The target was 50S ribosomal protein L19 from bacteria.

Target sequence: MSLKFTHKDIEFNIGETVKVQYKIKEKDKERLQAFDGIIMAITGRGDNLTFLVVKKATDGISVERIFPVNSPWIDSIKKIRSPKHKVRRSKLYFLRKERARSL

Starting binder, a nanobody numbered sequentially along its chain: QVKLQESGGGLVQPGESLTLSCAVSVRISNIVKNGWYRQAPGKQREMVASIYINGFIFYLDSVKGRFTVSRDNTKNTVKLQMNSLKPEDTAIYYCNARMLEYGKTKDYWGQGTQVTVSS

This is the structural model for those sequences.
Amino acid sequence: MSLKFTHKDIEFNIGETVKVQYKIKEKDKERLQAFDGIIMAITGRGDNLTFLVVKKATDGISVERIFPVNSPWIDSIKKIRSPKHKVRRSKLYFLRKERARSL
Amino acid sequence: QVKLQESGGGLVQPGESLTLSCAVSVRISNIVKNGWYRQAPGKQREMVASIYINGFIFYLDSVKGRFTVSRDNTKNTVKLQMNSLKPEDTAIYYCNARMLEYGKTKDYWGQGTQVTVSS
């Protein structure tokens, strides 16, 4: 599992909060839709990298979206917030209930 | 293959506590989330708690403050501490592990453990 990816020459890391603007088709037009969340995982390699973005839903449970890094349907990815510490793939931090509040 | 085994379910009175435990048979580096789901008769399975590989935790609002999910990487186990149990918490509880690989998710499930809260 990877710790970072590059999109349009900008590096994105696990734990960063991002806004993903992506295209959706409607019957007679395209429009942009945003998904704001935390990069929780990056998998694959080379041209097949994908990333998982997770946000909190209104009932408190997570909502997930999966994006291929090189998808032509991604219009832009913008950083909102970076984590204080680098996330290491081989070590999981046990986080108690307090961590869910940082979304 | 990831195999999951739940334990710790049972019959309890309202206000009592239970600890569910889930043994994960292998350490797989591409597991991105562990979760606890529940299903009451006639209802759809719902997520109750999840813990992501980077340590972020999410709870269903109706259990927040009462339930605590944790993961022990040394013992390769996932636990759900359930305090202040209510009759509404009666369900079969399932342990879940989610893998993410090449833009595809694969979920692994335990067989479930019954939790019954009666008056």
């Amino acid at each position: 599992m990877s710790l970072k990816f590059t999109h349009k020459d900008i590096e994105f890391n696990i734990g960063e909060t991002v806004k993903v603007q992506y295209k959706i088709k409607e019957k007679d037009k395209e429009r942009l839709q945003a998904f704001d969340g935390i990069i929780m995982a990056i998998t694959g390699r080379g041209d097949n990298l994908t990333f998982l973005v997770v946000k909190k839903a209104t009932d408190g449970i997570s909502v997930e979206r999966i994006f291929p890094v090189n998808s032509p349907w991604i219009d832009s990815i913008k950083k909102i917030r970076s984590p204080k510490h680098k996330v290491r793939r081989s070590k999981l931090y046990f986080l108690r209930k307090e961590r869910a509040r940082s979304l | 293959q990831v195999k999951l085994q739940e334990s710790g379910g049972g019959l309890v009175q309202p206000g009592e506590s239970l600890t569910l435990s889930c043994a994960v048979s292998v350490r797989i580096s591409n597991i991105v989330k562990n979760g606890w789901y529940r299903q009451a008769p006639g209802k759809q399975r719902e997520m109750v708690a999840s813990i992501y590989i980077n340590g972020f935790i999410f709870y269903l609002d109706s259990v927040k403050g009462r339930f605590t999910v944790s993961r022990d990487n040394t013992k390769n186990t996932v636990k759900l501490q359930m305090n202040s149990l209510k009759p509404e918490d009666t369900a079969i509880y399932y342990c879940n592990a989610r893998m993410l690989e090449y833009g595809k998710t694969k979920d692994y499930w335990g067989q479930g453990t019954q939790v019954t809260v009666s008056s």

All structures and outcomes described here were computed rather than measured, and real binding may differ.

## Step 1: F56->W + F58->W

With F56->W + F58->W, the binder was predicted to bind much more weakly than the starting design. Both phenylalanines lay in CDR2, where F56 rested on target I38 and M40, and F58 on target M40, V54, K56, S62 and L103. The variant could not be placed on the target with confidence. Two bulkier rings may have crowded this largely nonpolar surface, though either substitution could have been responsible. The starting design remained the template, the best design so far and the basis for the next step.

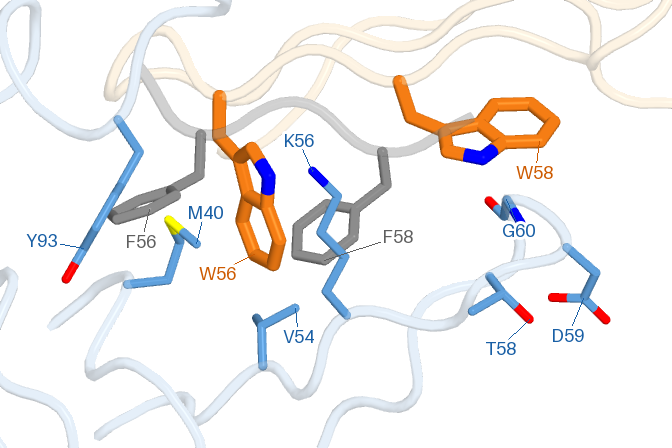
F56->W + F58->W near target M40, V54 and K56, with old side chains in gray, new ones in orange and target residues in blue. These views use one predicted model apiece and draw its polar contacts as dashes; a bond that most other predictions lack is treated as absent in the text.

## Step 2: S29->Y + Y59->L

The S29->Y + Y59->L variant's predicted grip on the target was far looser than before. Binder S29, in CDR1, had only grazed target M1, and binder Y59, in CDR2, had only brushed target D59, G60 and I61. Such light contacts did not explain why the variant had no reliable binding mode. The template was kept.

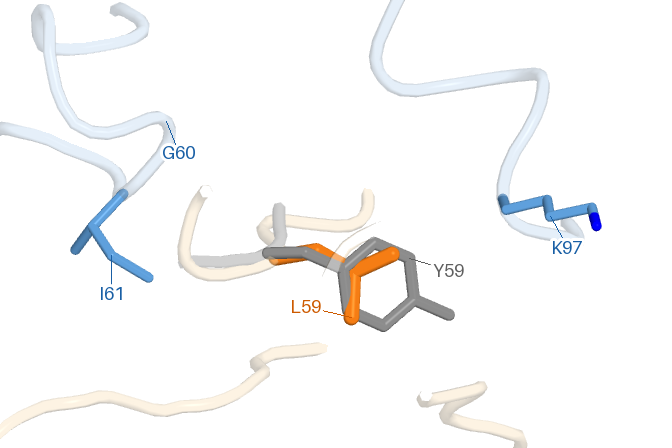
Y59->L, overlaid on the template's pose, near target G60, I61 and K97.

## Step 3: I31->V + G55->M

Against the target, the I31->V + G55->M variant was predicted to perform about on par with the template. In CDR2, G55 had scarcely reached target L95 and R99, whereas M55 packed against target A100 and formed a hydrogen bond between its backbone and that of target R101. In CDR1, the shorter V31 lost isoleucine's faint contact with target M1, and binder V32 also left that residue. Gains and losses may have cancelled, and neither substitution was carried forward.

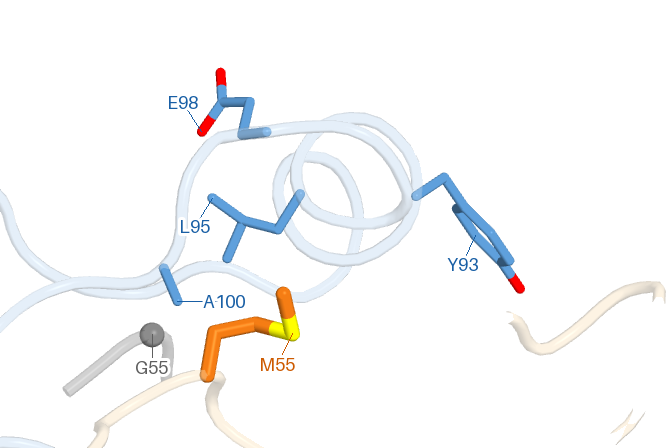
G55->M near target Y93, L95, E98 and A100.

## Step 4: S50->A + Y59->R

S50->A + Y59->R in the binder produced much looser predicted binding than the template. These CDR2 residues had made only marginal contacts, S50 with target S62 and Y59 with target D59 to I61. The substitutions removed a hydroxyl and exchanged an aromatic ring for a positive charge, and no dependable pose emerged. The contacts offered little explanation, although this step shared the loss of the Y59 ring with step 2. The template stayed unchanged.

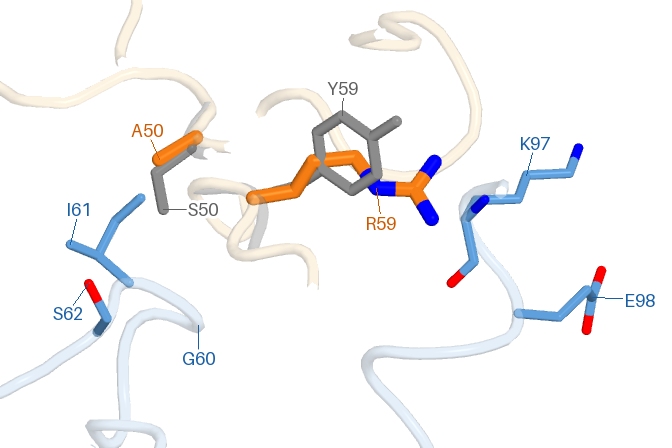
S50->A + Y59->R, overlaid on the template's pose, near target G60, I61 and S62.

## Step 5: K33->R + E101->G

Under K33->R + E101->G, predicted binding to the target was far better. In CDR1, R33 kept the salt bridge that lysine had made with target E64, on one of the target's strands. In CDR3, E101 had just touched target T43, while G101 lay lightly against both T43 and T50. Binder L100 gained packing against target T50, and binder Y52 lost its packing against target E64.

Arginine's broad guanidinium group may have paired better with the carboxylate, and glycine may have let CDR3 settle closer. The two effects could not be separated, and both substitutions entered the template.

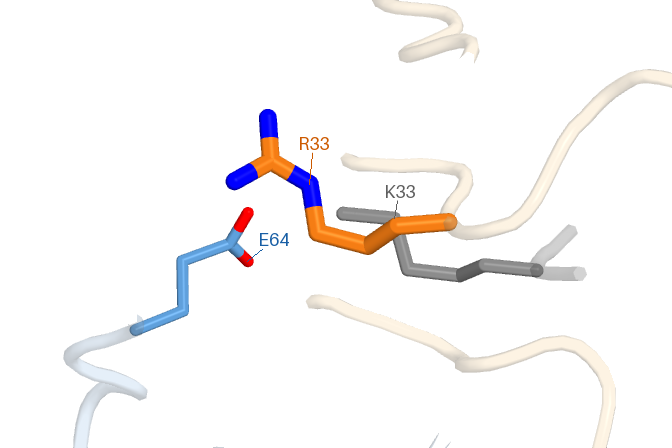
K33->R beside target E64.

## Step 6: L100->T + K104->V

As a variant of the template, L100->T + K104->V was predicted to be a much weaker binder. Within CDR3, L100 had packed against target T43, T50 and I66, while K104 had barely reached target I66. The variant lacked a trustworthy pose. Threonine, shorter and more polar, may have failed to cover the leucine's patch, although a contribution from V104 could not be excluded. Both substitutions were discarded.

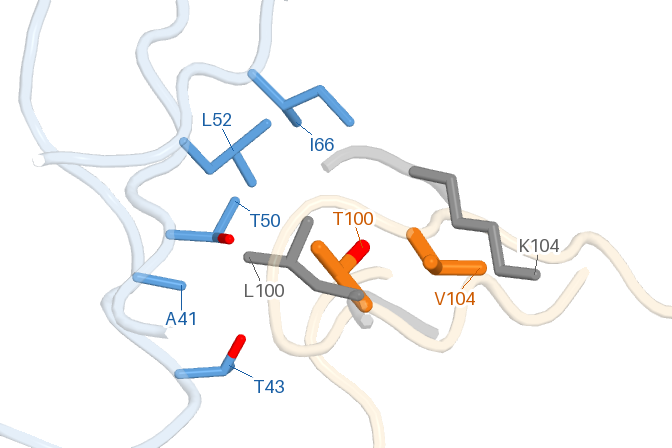
L100->T + K104->V, overlaid on the template's pose, near target T43, T50 and I66.

## Step 7: N54->F + F56->A

With N54->F + F56->A, the binder was predicted to bind more strongly than the template. In CDR2, N54 had rested only on target M40. F54 instead reached target M1, L3, I14 and V87 and the helical residues K91 and L92, and made a backbone hydrogen bond with K91. Binder A56 kept the contact with target M40 but gave up I38. Elsewhere, binder Y52 regained its packing against target E64, and binder L100 added a backbone hydrogen bond with target T43.

The loop's aromatic ring had in effect moved to a broader hydrophobic patch, and the small alanine may have made room for it. The pair was carried forward.

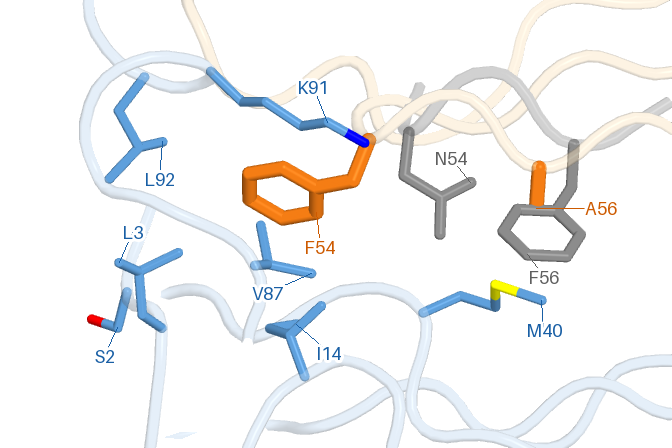
N54->F + F56->A near target L3, I14, M40, V87, K91 and L92.

## Step 8: Y52->F + T105->G

The Y52->F + T105->G variant's modelled grip was tighter than before. In CDR2, F52 retained tyrosine's packing against target M40, L52, V54, S62 and E64 but lost its hydrogen bonds to the last two. In CDR3, G105 only skimmed target I66, on which threonine had packed. Binder L100 also lost its hydrogen bond to target T43 and its packing against T50.

These losses did not explain the gain. A buried hydroxyl must repay the cost of shedding water, and that of Y52 perhaps had not, or glycine may have eased the CDR3 backbone. Both substitutions joined the template.

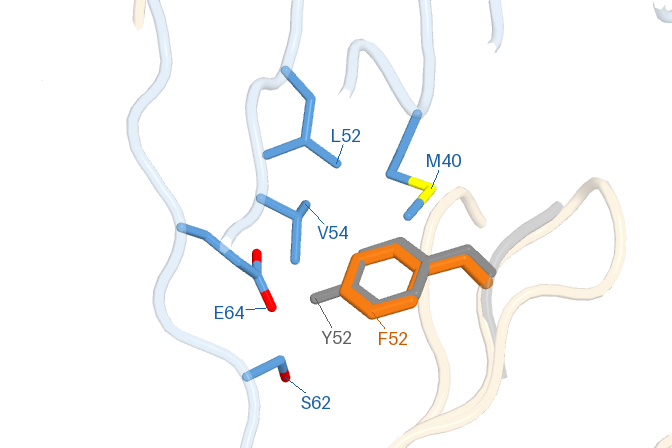
Y52->F near target M40, L52, V54, S62 and E64.

## Step 9: F52->R + R98->G

Against the target, the F52->R + R98->G variant was predicted to perform far worse than the template. The first substitution put a charge where the binder's ring had covered target M40, L52 and V54. The second removed the CDR3 arginine that formed a salt bridge with target E64. No confident arrangement of the complex resulted, and either change was a plausible cause. Neither was kept.

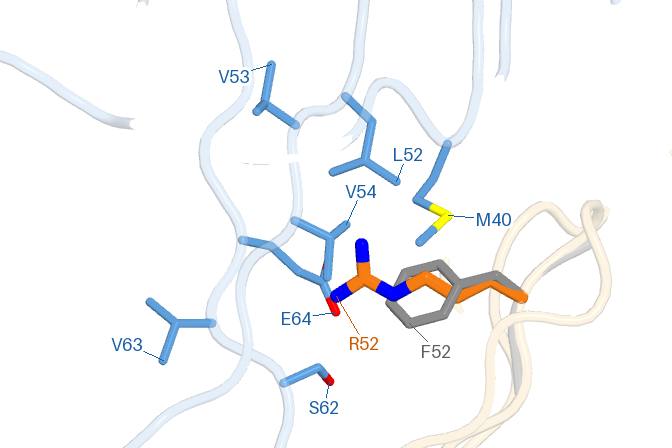
F52->R, overlaid on the template's pose, near target M40, L52, V54 and E64.

## Step 10: F58->Y + L100->M

Compared with the template, F58->Y + L100->M produced much looser computed binding. Binder F58 had been lying against target M40, V54, K56, I61 and S62, and binder L100 against target T43 and I66. Although both substitutions were conservative, the variant's position on the target became uncertain. An added hydroxyl may have fitted poorly at the first site, or a flexible, unbranched chain at the second. The template was retained.

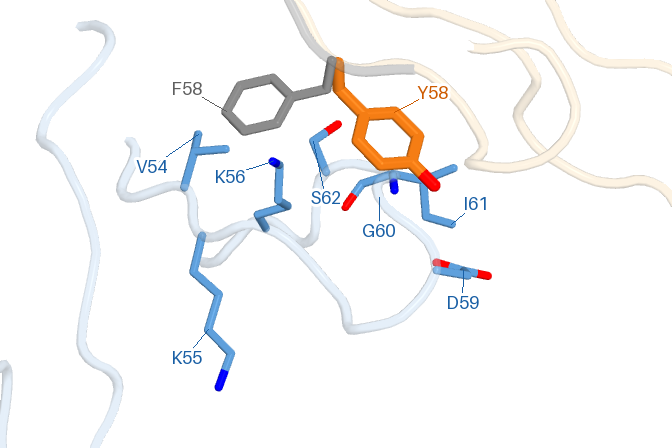
F58->Y, overlaid on the template's pose, near target V54, K56, I61 and S62.

## Step 11: F58->Y + Y59->N

Under F58->Y + Y59->N, binding was expected to be far worse. The hydroxyl was again added to the closely packed binder F58, while a small amide replaced the neighboring ring at the edge of target D59 to I61. No reliable pose was found. A second setback with Y58 cast suspicion on it, but removing the Y59 ring had also accompanied earlier losses. Both substitutions were dropped.

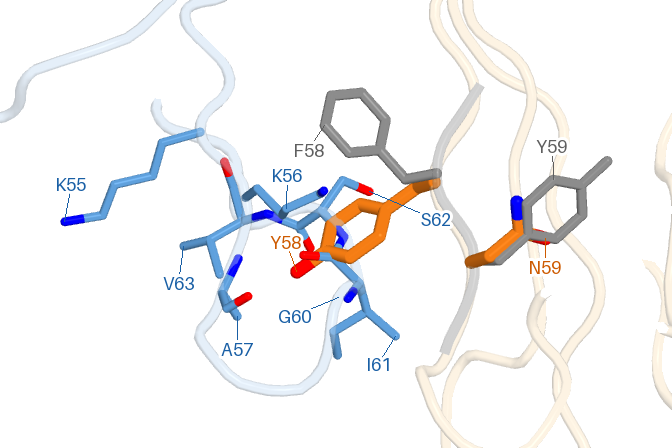
F58->Y + Y59->N, overlaid on the template's pose, near target K56, G60, I61 and S62.

## Step 12: F54->N + F58->L

As a variant of the template, F54->N + F58->L was a much weaker binder in the prediction. It removed two CDR2 rings at once: F54, by then packed against target L3, I14, V87, K91 and L95, and F58, on the patch around target V54. The complex was no longer well defined. Leucine preserved nonpolar character but not the flat face of a ring, and asparagine preserved neither, so both patches may have been poorly covered. The template stood.

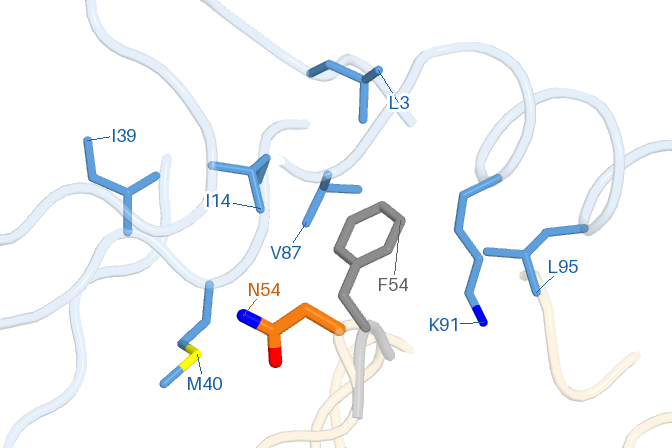
F54->N, overlaid on the template's pose, near target L3, I14, V87, K91 and L95.

## Step 13: N30->F + F58->N

With N30->F + F58->N, the binder was predicted to bind far more weakly than the template. Binder N30, in CDR1, had hardly touched target M1, whereas binder F58 had packed across the target's strands. The variant could not be positioned reliably. Placing a small polar amide against target M40, V54 and I61 seemed the likelier cause, though it was not tested alone. Neither substitution was adopted.

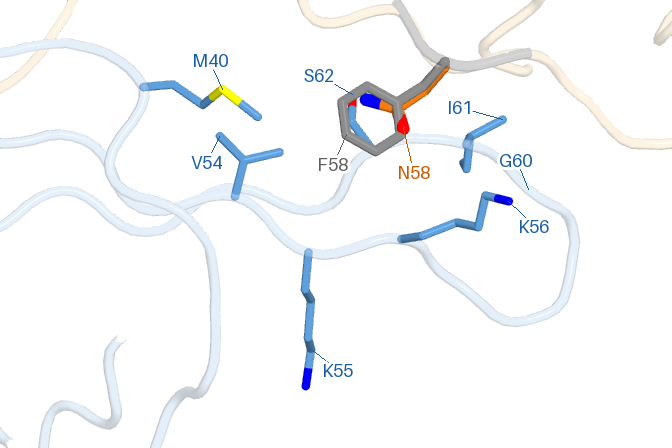
F58->N, overlaid on the template's pose, near target M40, V54, I61 and S62.

## Step 14: S29->T + F58->H

The S29->T + F58->H variant's predicted grip was much looser than before. Binder S29 had made only glancing contact with target M1 and L95, and threonine added just a methyl group. Histidine kept a ring at binder position 58, but a smaller and more polar one, and the pose was again uncertain. Together with the tryptophan, tyrosine, leucine and asparagine variants, this suggested that the site was selective for both shape and nonpolar character. The template was unchanged.

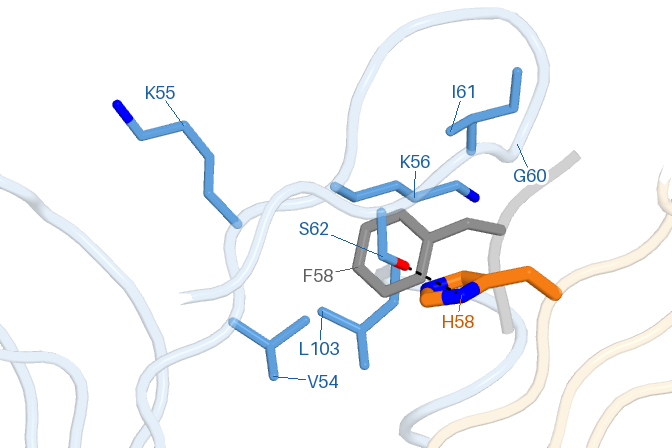
F58->H near target V54, K56, I61 and S62.

## Step 15: N30->I + F54->N

Against the target, the N30->I + F54->N variant was expected to perform much worse than the template. It altered a peripheral binder residue beside target M1 and again withdrew the ring from the patch around target L3, I14 and V87, leaving no credible pose. N54 had been tolerated in earlier templates, but those still carried F56. With A56 present, the loop may have depended on F54, although I30 could also have contributed. Both substitutions were set aside.

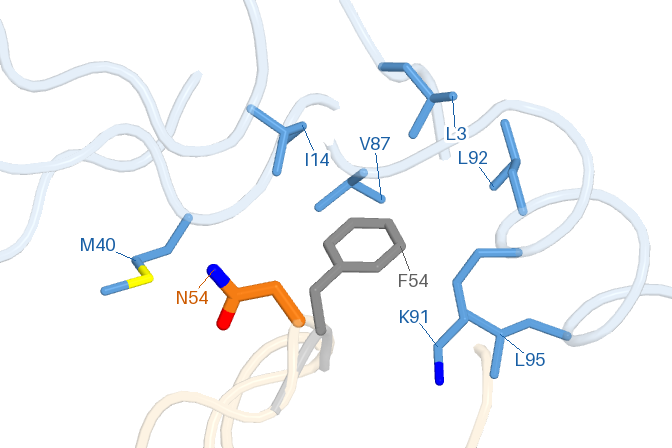
F54->N, overlaid on the template's pose, near target L3, I14, V87 and K91.

## Step 16: I53->V + Y59->F

I53->V + Y59->F produced predicted binding roughly equivalent to the template's. In CDR2, V53 packed against target M1 as isoleucine had, and F59 brushed target D59, G60 and I61 as tyrosine had. The hydroxyl at position 59 thus appeared dispensable, while the ring, absent in steps 2, 4 and 11, may have supported the loop's shape. With no clear gain, the template was retained.

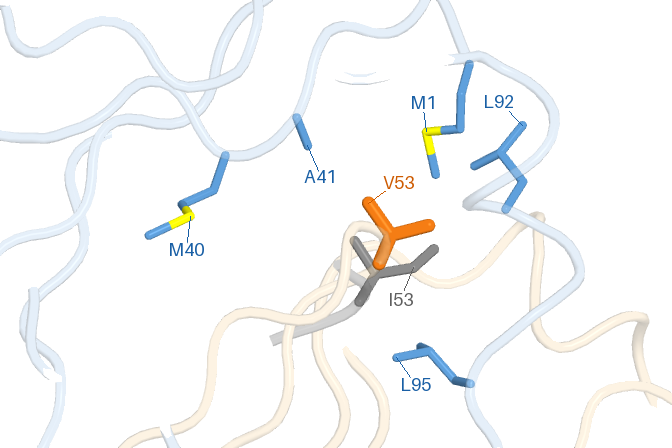
I53->V near target M1, M40 and A41.

## The resulting design

The best design was the template from step 8, carrying K33->R + Y52->F + N54->F + F56->A + E101->G + T105->G. It had a confidently modelled interface and was predicted to bind far better than the starting design.

Final sequence: QVKLQESGGGLVQPGESLTLSCAVSVRISNIVRNGWYRQAPGKQREMVASIFIFGAIFYLDSVKGRFTVSRDNTKNTVKLQMNSLKPEDTAIYYCNARMLGYGKGKDYWGQGTQVTVSS

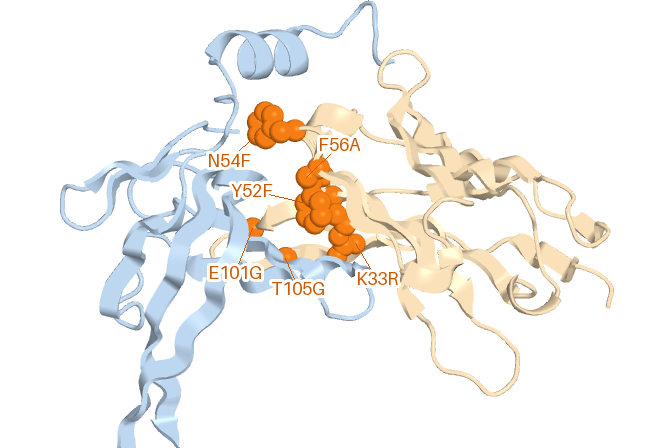
The whole final complex, with the target in pale blue, the binder in pale orange and side chains that differ from the start as orange spheres.

The predictions favored three phenylalanines in the binder's CDR2: F52 over target M40, L52 and V54; F58 over target M40, V54 and I61; and F54, paired with a small A56, on the patch formed by target L3, I14, V87, K91 and L95. Beside this nonpolar core, binder R33 and R98 supplied positive charge to target E64. In CDR3, the favored arrangement placed L100 against target T43 and I66, with glycines at 101 and 105 and backbone hydrogen bonds from binder G101 and G103 to target T50.

Because substitutions came in pairs, the preference at any single position remained an inference. The predictions nevertheless argued against replacing binder F58 or L100, even conservatively, returning F54 to a polar residue, placing a charge at 52 while removing R98, or giving up the aromatic ring at 59.